# A minibinder against a Bacillaceae helix-turn-helix regulator

The starting design is a helical, 76-residue minibinder with no well-defined position on its target, a helix-turn-helix transcriptional regulator from Bacillaceae. Structures and effects alike come from comparing computed models, not from measurement.

Target: MNSELFRFIRVSRRLTQREYAKMLVVSHGLVAQIEAGFKPLTSRTAEKVRLAFDLTDEELAEIKRVLKVVYTKAD

Starting binder: QRREEAIRILEVLIRLGGWDPDDPLLKRIFALADNDDESAATDDAFDALEGEVERSDPGDFFARIALIAVRRLKQQ

Co-folded model of the target and the binder:
């Protein structure tokens, strides 16, 4: 999971960064810094997202593939 | 094959976002995903819908992502 997917899940559920932080039991500042690209998304925080939204690894892989299709730049 | 994959991706995105199944934009995206037609009319329909999504306020991020994904998958 990367910061793009992390943000995509929040926006898809129509959550503010503060609401997202509450659900994940992390600080609002951490959410903001991850989404801005100032801090890496750790595996611990990624697991919190997966558990909070009941997402399987396969579902995350499918969503990740969608984002790859959408954001792949032409070389 | 491309139609089936596009439908599957839309279903995943709808479930993730809790999108209203009666949303007119969703119904139009679904119709384009289900369409096997490669004609210029289909391209025009995609262009028109992309314009509508781009102009919608607050710019439905989910709808834009879904539409871009569907179009790219069908063009492969």
């Amino acid at each position: 999971m990367n910061s793009e997917l992390f943000r995509f899940i929040r926006v898809s559920r129509r959550l503010t960064q503060r609401e997202y932080a509450k659900m994940l039991v992390v600080s609002h500042g951490l959410v903001a810094q991850i989404e801005a690209g100032f801090k890496p998304l750790t595996s611990r925080t990624a697991e919190k997202v997966r558990l909070a939204f009941d997402l399987t690894d396969e579902e995350l892989a499918e969503i990740k593939r969608v984002l790859k299709v959408v954001y792949t730049k032409a070389d | 094959q491309r139609r089936e994959e596009a439908i599957r991706i839309l279903e995943v995105l709808i479930r993730l976002g809790g999108w209203d199944p009666d949303d007119p934009l969703l119904k139009r995206i679904f119709a384009l995903a289900d369409n096997d037609d490669e004609s210029a009319a289909t391209d025009d329909a995609f262009d028109a819908l992309e314009g509508e999504v781009e102009r919608s306020d607050p710019g439905d991020f989910f709808a834009r992502i879904a539409l871009i994904a569907v179009r790219r998958l069908k063009q492969q």

Each variant is built on and compared with the incumbent, the best design so far. Mutations are always in the binder, and target residues are labelled as such.

## Helices 1 and 4

Leu13→Ile/Phe61→Val/Phe62→Glu alters helix 1 and removes two aromatic rings from helix 4, none with assignable contacts. The variant is predicted to destabilize the complex and is dropped. It too lacks a reliable pose, so contacts offer no explanation.

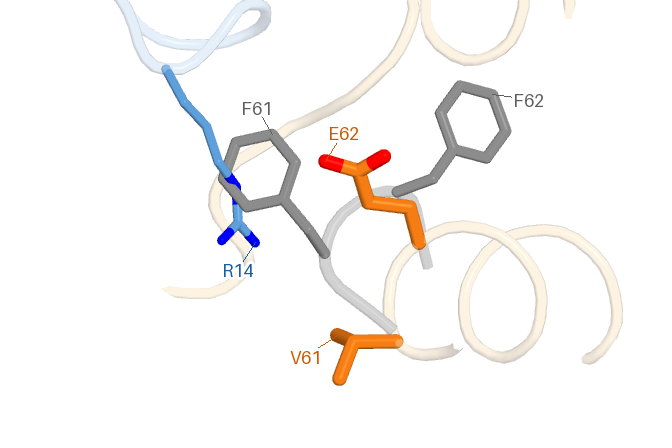
Phe61→Val/Phe62→Glu near target Arg14, with the old binder overlaid on the new pose, old side chains gray, new ones orange and target residues blue. Each close-up shows one of several predicted models, with close polar atoms joined by dashes; some don't hold up in repeat predictions, and the text doesn't count them.

Leu16→Val shortens a helix 1 side chain whose partners are likewise unknown. This is predicted to stabilize the complex, and the variant becomes the incumbent. A defined pose emerges, with Val16 against target Phe8, Leu55 and Ile63 and its backbone hydrogen-bonded to target Arg13. The compact valine probably fits this hydrophobic patch better than leucine.

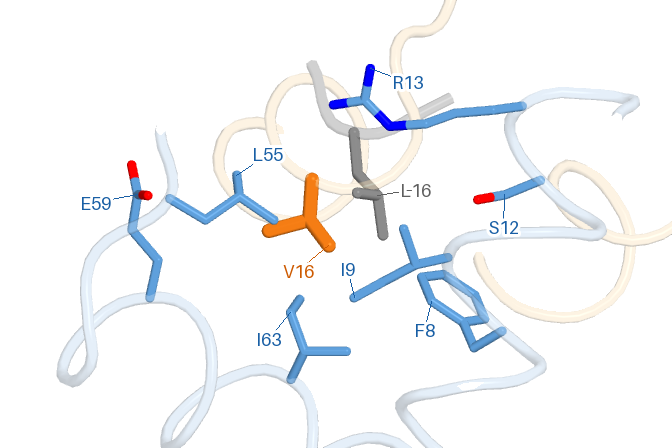
Leu16→Val among target Phe8, Arg13, Leu55 and Ile63.

In Ile9→Gln/Trp19→Arg/Ile68→Thr, the outgoing isoleucines rest on target Val66 and Val70 respectively, while the loop tryptophan grazes target Arg14. A large stabilization is predicted, and all three are kept. Gln9 and Thr68 retain those partners, and Arg19 sits near the like-charged target Arg14. Target Arg65 loses both a salt bridge to binder Glu5 and a repulsive neighbor, binder Arg8. These contacts do not explain the gain, and no single mutation can be credited.

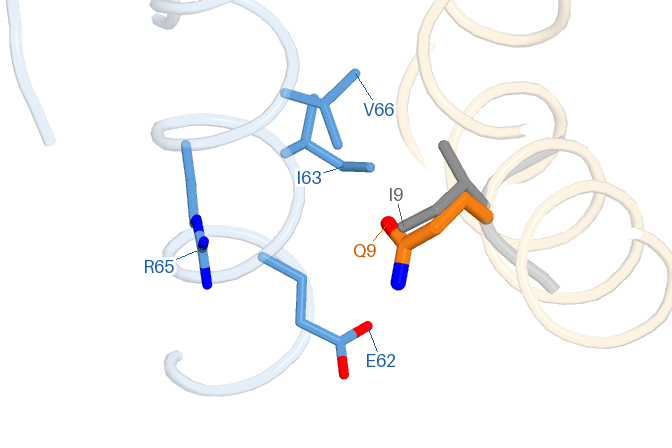
Ile9→Gln beside target Arg65 and Val66.

Next comes Val12→Ala/Arg15→Lys/Asp57→Ser. Val12 lies against target Glu59 and Ile63, and Asp57 has no lasting partner. Arg15 forms a salt bridge with target Glu59 and hydrogen bonds with target Arg13 and Asp54. The trio is predicted to stabilize the complex and is carried forward. Lys15 keeps the bridge and leans on target Leu55, Ala12 only brushes target Glu62 and Ile63, and Ser57 stays uninvolved. Slimmer side chains may let helix 1 settle more comfortably.

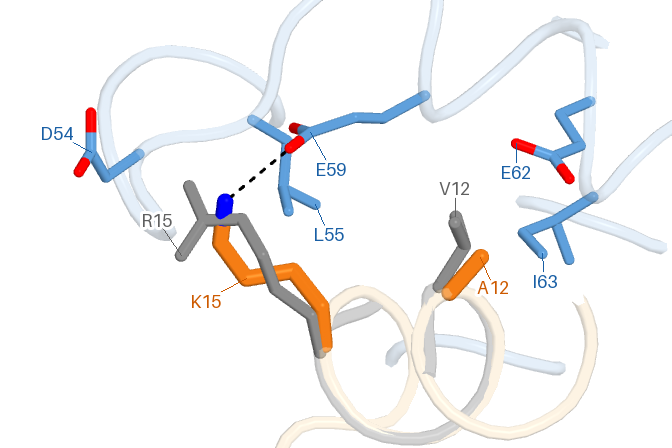
Arg15→Lys/Val12→Ala near target Leu55, Glu59, Glu62 and Ile63.

## The loops and the helix faces

Arg19→Asn/Asp60→Glu/Ile65→Leu changes Arg19, near target Arg14; Asp60, salt-bridged to that arginine; and Ile65, nestled against target Phe8, Val70 and Tyr71. The prediction is strong destabilization, so the incumbent stands. Leu65 keeps its partners and Asn19 skims target Arg14, but Glu60 loses the bridge despite its charge. Binder Leu13 and Val16 also lose packing, which new polar contacts from binder Arg8 and Lys15 apparently cannot offset.

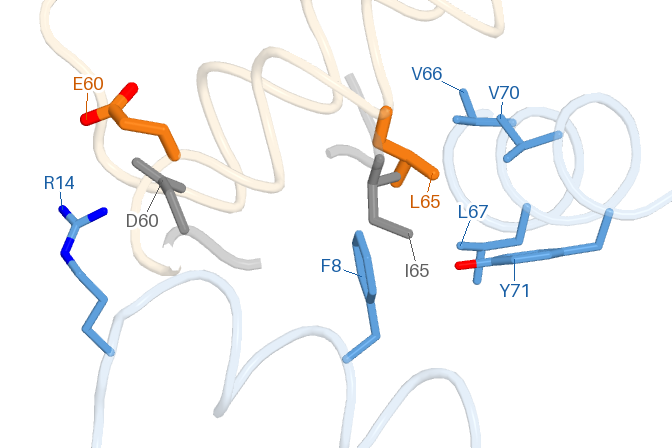
Ile65→Leu/Asp60→Glu with target Phe8, Arg14, Val70 and Tyr71.

Val16→Lys/Ile65→Ser/Ala69→Val replaces Val16, now surrounded by target Phe8, Ile9, Leu55, Glu59 and Ile63, along with Ile65 on its hydrophobic patch and Ala69, which skims target Val66 and Val70. It is predicted to destabilize the complex severely and is discarded. No dependable pose remains, plausibly because polar groups now face nonpolar surface from both helices.

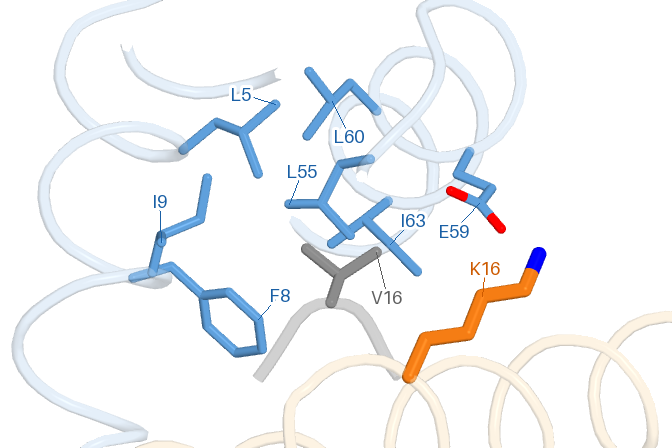
Val16→Lys, overlaid on the incumbent's pose, among target Phe8, Ile9, Leu55 and Ile63.

## The phenylalanines of helix 4

Phe61→Met exchanges the ring lying on target Phe8 and Val11 for a flexible hydrophobic chain. Destabilization is predicted, and Phe61 stays. Methionine reaches the same partners and binder Lys15 gains hydrogen bonds, but binder Ile65 loses target Tyr71. A rigid ring may support the neighboring packing better.

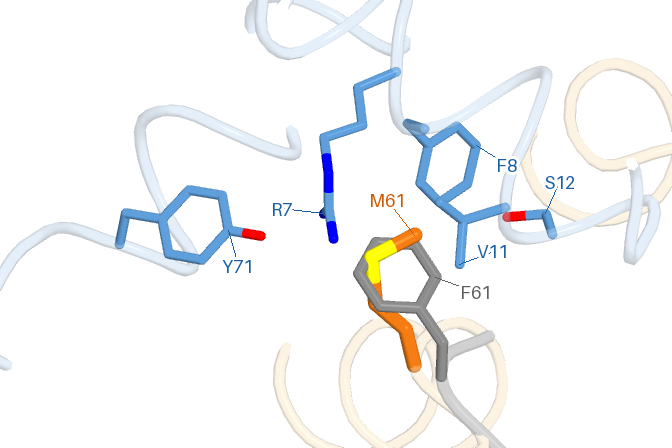
Phe61→Met beside target Phe8, Val11 and Tyr71.

Phe62→Asn puts a small amide where the ring covers target Phe8 and Ser12. This mutation is predicted to destabilize the complex greatly and is rejected. Asn62 makes only glancing contact with target Ser12, and the binder shifts, with its Gln9 meeting target Arg65 and its Val16 leaving target Glu59. The ring's packing against target Phe8 probably holds the pose in place.

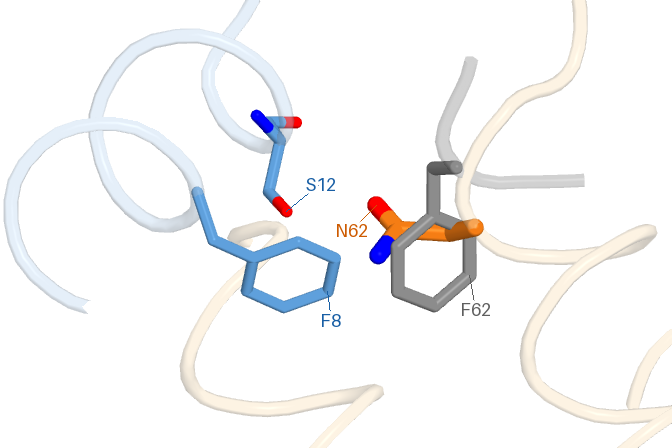
Phe62→Asn beside target Phe8 and Ser12.

## Helix 1 and the interface loops

Ala12→His/Lys15→Ala/Val16→Ser alters the light contact with target Glu62 and Ile63, the salt bridge to target Glu59 and the packing around target Leu55. With a large destabilization predicted, it is set aside. The binder has no clear placement, likely reflecting the combined loss of a charge pair and a hydrophobic anchor.

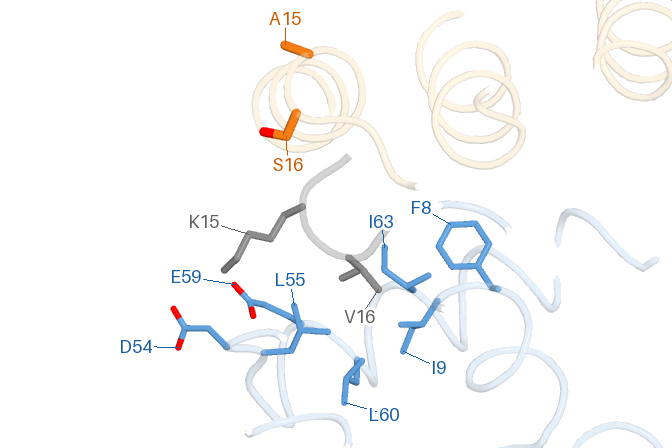
Val16→Ser/Lys15→Ala, overlaid on the incumbent's pose, near target Phe8, Leu55, Glu59 and Ile63.

Val16→Lys/Gly17→Ser/Ala66→Leu changes the valine in its hydrophobic patch, a glycine grazing target Phe8, Ser12 and Arg13, and an alanine without steady contacts. Again the complex is predicted to be much less stable, and the incumbent remains. No reliable pose is found. The cost of burying Lys16 could explain both variants that carry it, though neither isolates it.

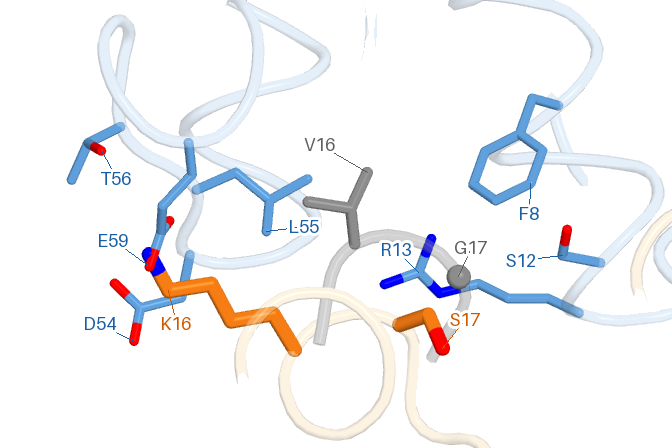
Val16→Lys/Gly17→Ser, overlaid on the incumbent's pose, near target Phe8, Ser12, Arg13 and Leu55.

Ala12→Tyr/Gly59→Trp/Asp60→Trp puts aromatics at the lightly engaged Ala12 and at two loop residues that hold target Arg14, Gly59 by a backbone hydrogen bond and Asp60 by its salt bridge. Predicted destabilization is large, and none is kept. Tyr12 spreads over target Glu59, Glu62 and Ile63, and hydrogen bonds appear elsewhere, but both loop bonds vanish. The added contacts seem a poor trade for that grip.

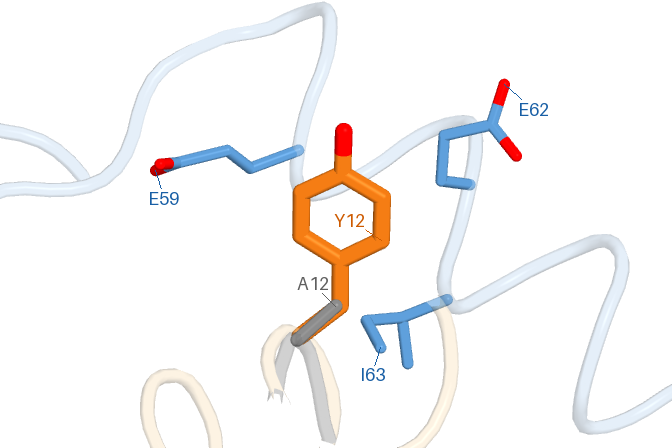
Ala12→Tyr against target Glu59, Glu62 and Ile63.

Lys15→Ile/Arg19→Leu/Ala69→Phe makes hydrophobic replacements for the lysine paired with target Glu59, the arginine near target Arg14 and the alanine skimming target Val66 and Val70. The set is predicted to destabilize the complex sharply and is dropped. Ile15 touches target Glu59, Leu19 meets target Ser12, and Phe69 reaches target Val66 and Val69. Losing the salt bridge may outweigh both this packing and the relief of repulsion.

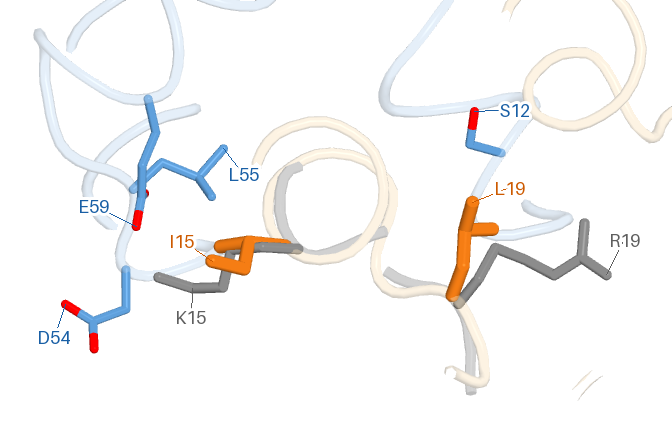
Lys15→Ile/Arg19→Leu near target Ser12, Leu55 and Glu59.

Asp60→Phe/Phe61→Arg/Ile65→Leu removes the acid paired with target Arg14 and changes two residues lying on target Phe8. The models predict a far less stable complex, so the variant goes no further. Its pose is undefined. Besides the missing acid, a positive charge aimed at a nonpolar patch near target Arg7 is a plausible cause.

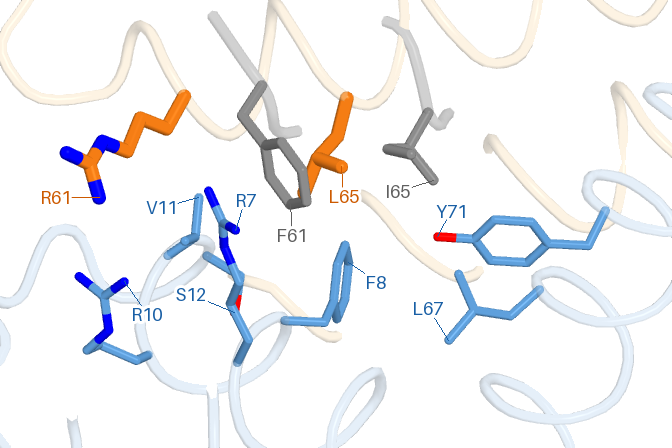
Phe61→Arg/Ile65→Leu near target Arg7, Phe8, Val11 and Tyr71.

Lys15→Tyr/Gly18→Val/Asp60→Thr replaces the partners of target Glu59 and Arg14, plus a loop glycine brushing target Arg13. It is predicted to destabilize the complex heavily and is not retained. No settled pose is found. Neither salt bridge can form, and valine may also strain a turn suited to glycine.

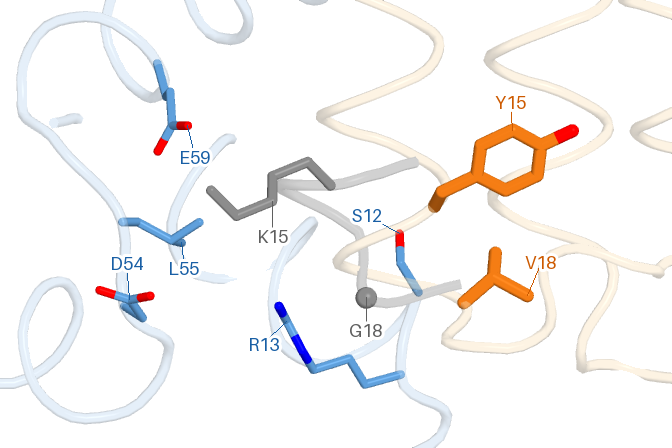
Lys15→Tyr/Gly18→Val, overlaid on the incumbent's pose, near target Arg13, Leu55 and Glu59.

Arg19→Asn/Pro58→Tyr/Thr68→Ile changes two loop residues near target Arg14 and restores the original isoleucine where threonine rests on target Val70. A large predicted destabilization leaves the incumbent in place. Asn19 has no steady partner, Tyr58 and Ile68 match their predecessors' contacts, and binder Ile65 loses target Tyr71. Such modest changes do not account for the size of the effect.

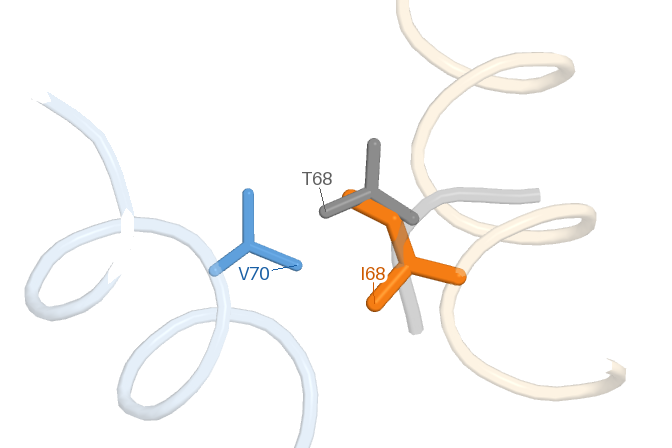
Thr68→Ile beside target Val70.

## Positions 61 and 62

Phe61→Glu substitutes an acid for the ring on target Phe8 and Val11. The complex is predicted to be greatly destabilized, and the phenylalanine is retained. Glu61 gains a salt bridge to target Arg7 and still touches target Val11, but leaves target Phe8, while binder Ile65 loses target Tyr71. Since methionine costs less, hydrophobic coverage appears to matter more here than a charge pair.

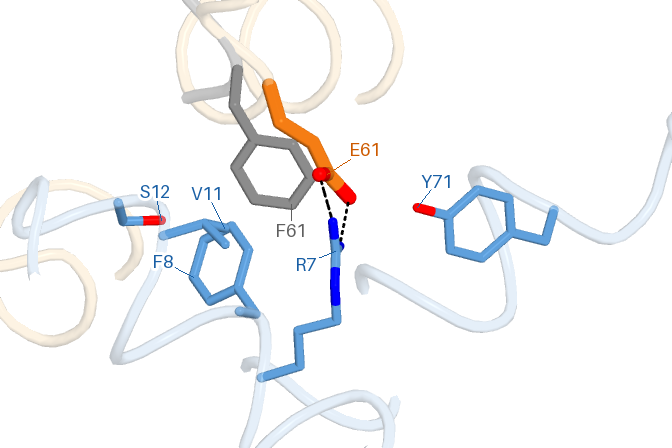
Phe61→Glu among target Arg7, Phe8 and Val11.

Phe62→His offers a smaller, polar ring to target Phe8 and Ser12. This is predicted to destabilize the complex strongly and is rejected. The binder moves, His62 hydrogen-bonds to target Glu59, and binder Asp60 and Ile65 lose target Arg14 and Tyr71 respectively. As with asparagine, a polar residue seems unable to hold the pose.

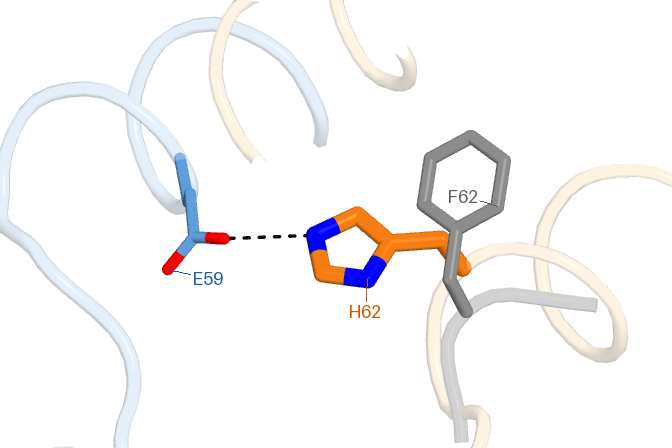
Phe62→His near target Glu59, with the old binder overlaid on the new pose.

## What the predictions favor

The best design carries Ile9→Gln/Val12→Ala/Arg15→Lys/Leu16→Val/Trp19→Arg/Asp57→Ser/Ile68→Thr. It has a well-defined modelled interface and is predicted to form a far more stable complex than the starting design.

Final binder: QRREEAIRQLEALIKVGGRDPDDPLLKRIFALADNDDESAATDDAFDALEGEVERSSPGDFFARIALTAVRRLKQQ

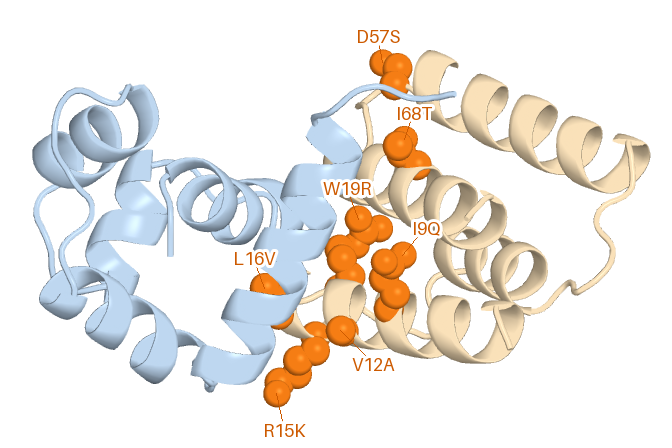
The final complex, with the target pale blue, the binder pale orange and side chains that differ from the start as orange spheres.

The predictions favor a hydrophobic cluster around target Phe8, supplied by binder Leu13, Val16, Phe61, Phe62 and Ile65. Single mutations give the firmest evidence: compact valine over leucine at 16, and phenylalanine at both 61 and 62. Binder Gln9 and Thr68 cover target Val66 and Val70, while binder Arg72, never varied, hydrogen-bonds to the backbone near the target's C-terminus.

Grouped mutations suggest, less firmly, a small residue at binder position 12, a positive one at 15 for target Glu59, and Gly59 with the short acid Asp60 for target Arg14. Arg19 belongs to the best design despite its like-charged neighbor, for reasons the contacts leave open. The models disfavor polar or charged side chains in the hydrophobic cluster, and extra packing bought at the cost of either salt bridge.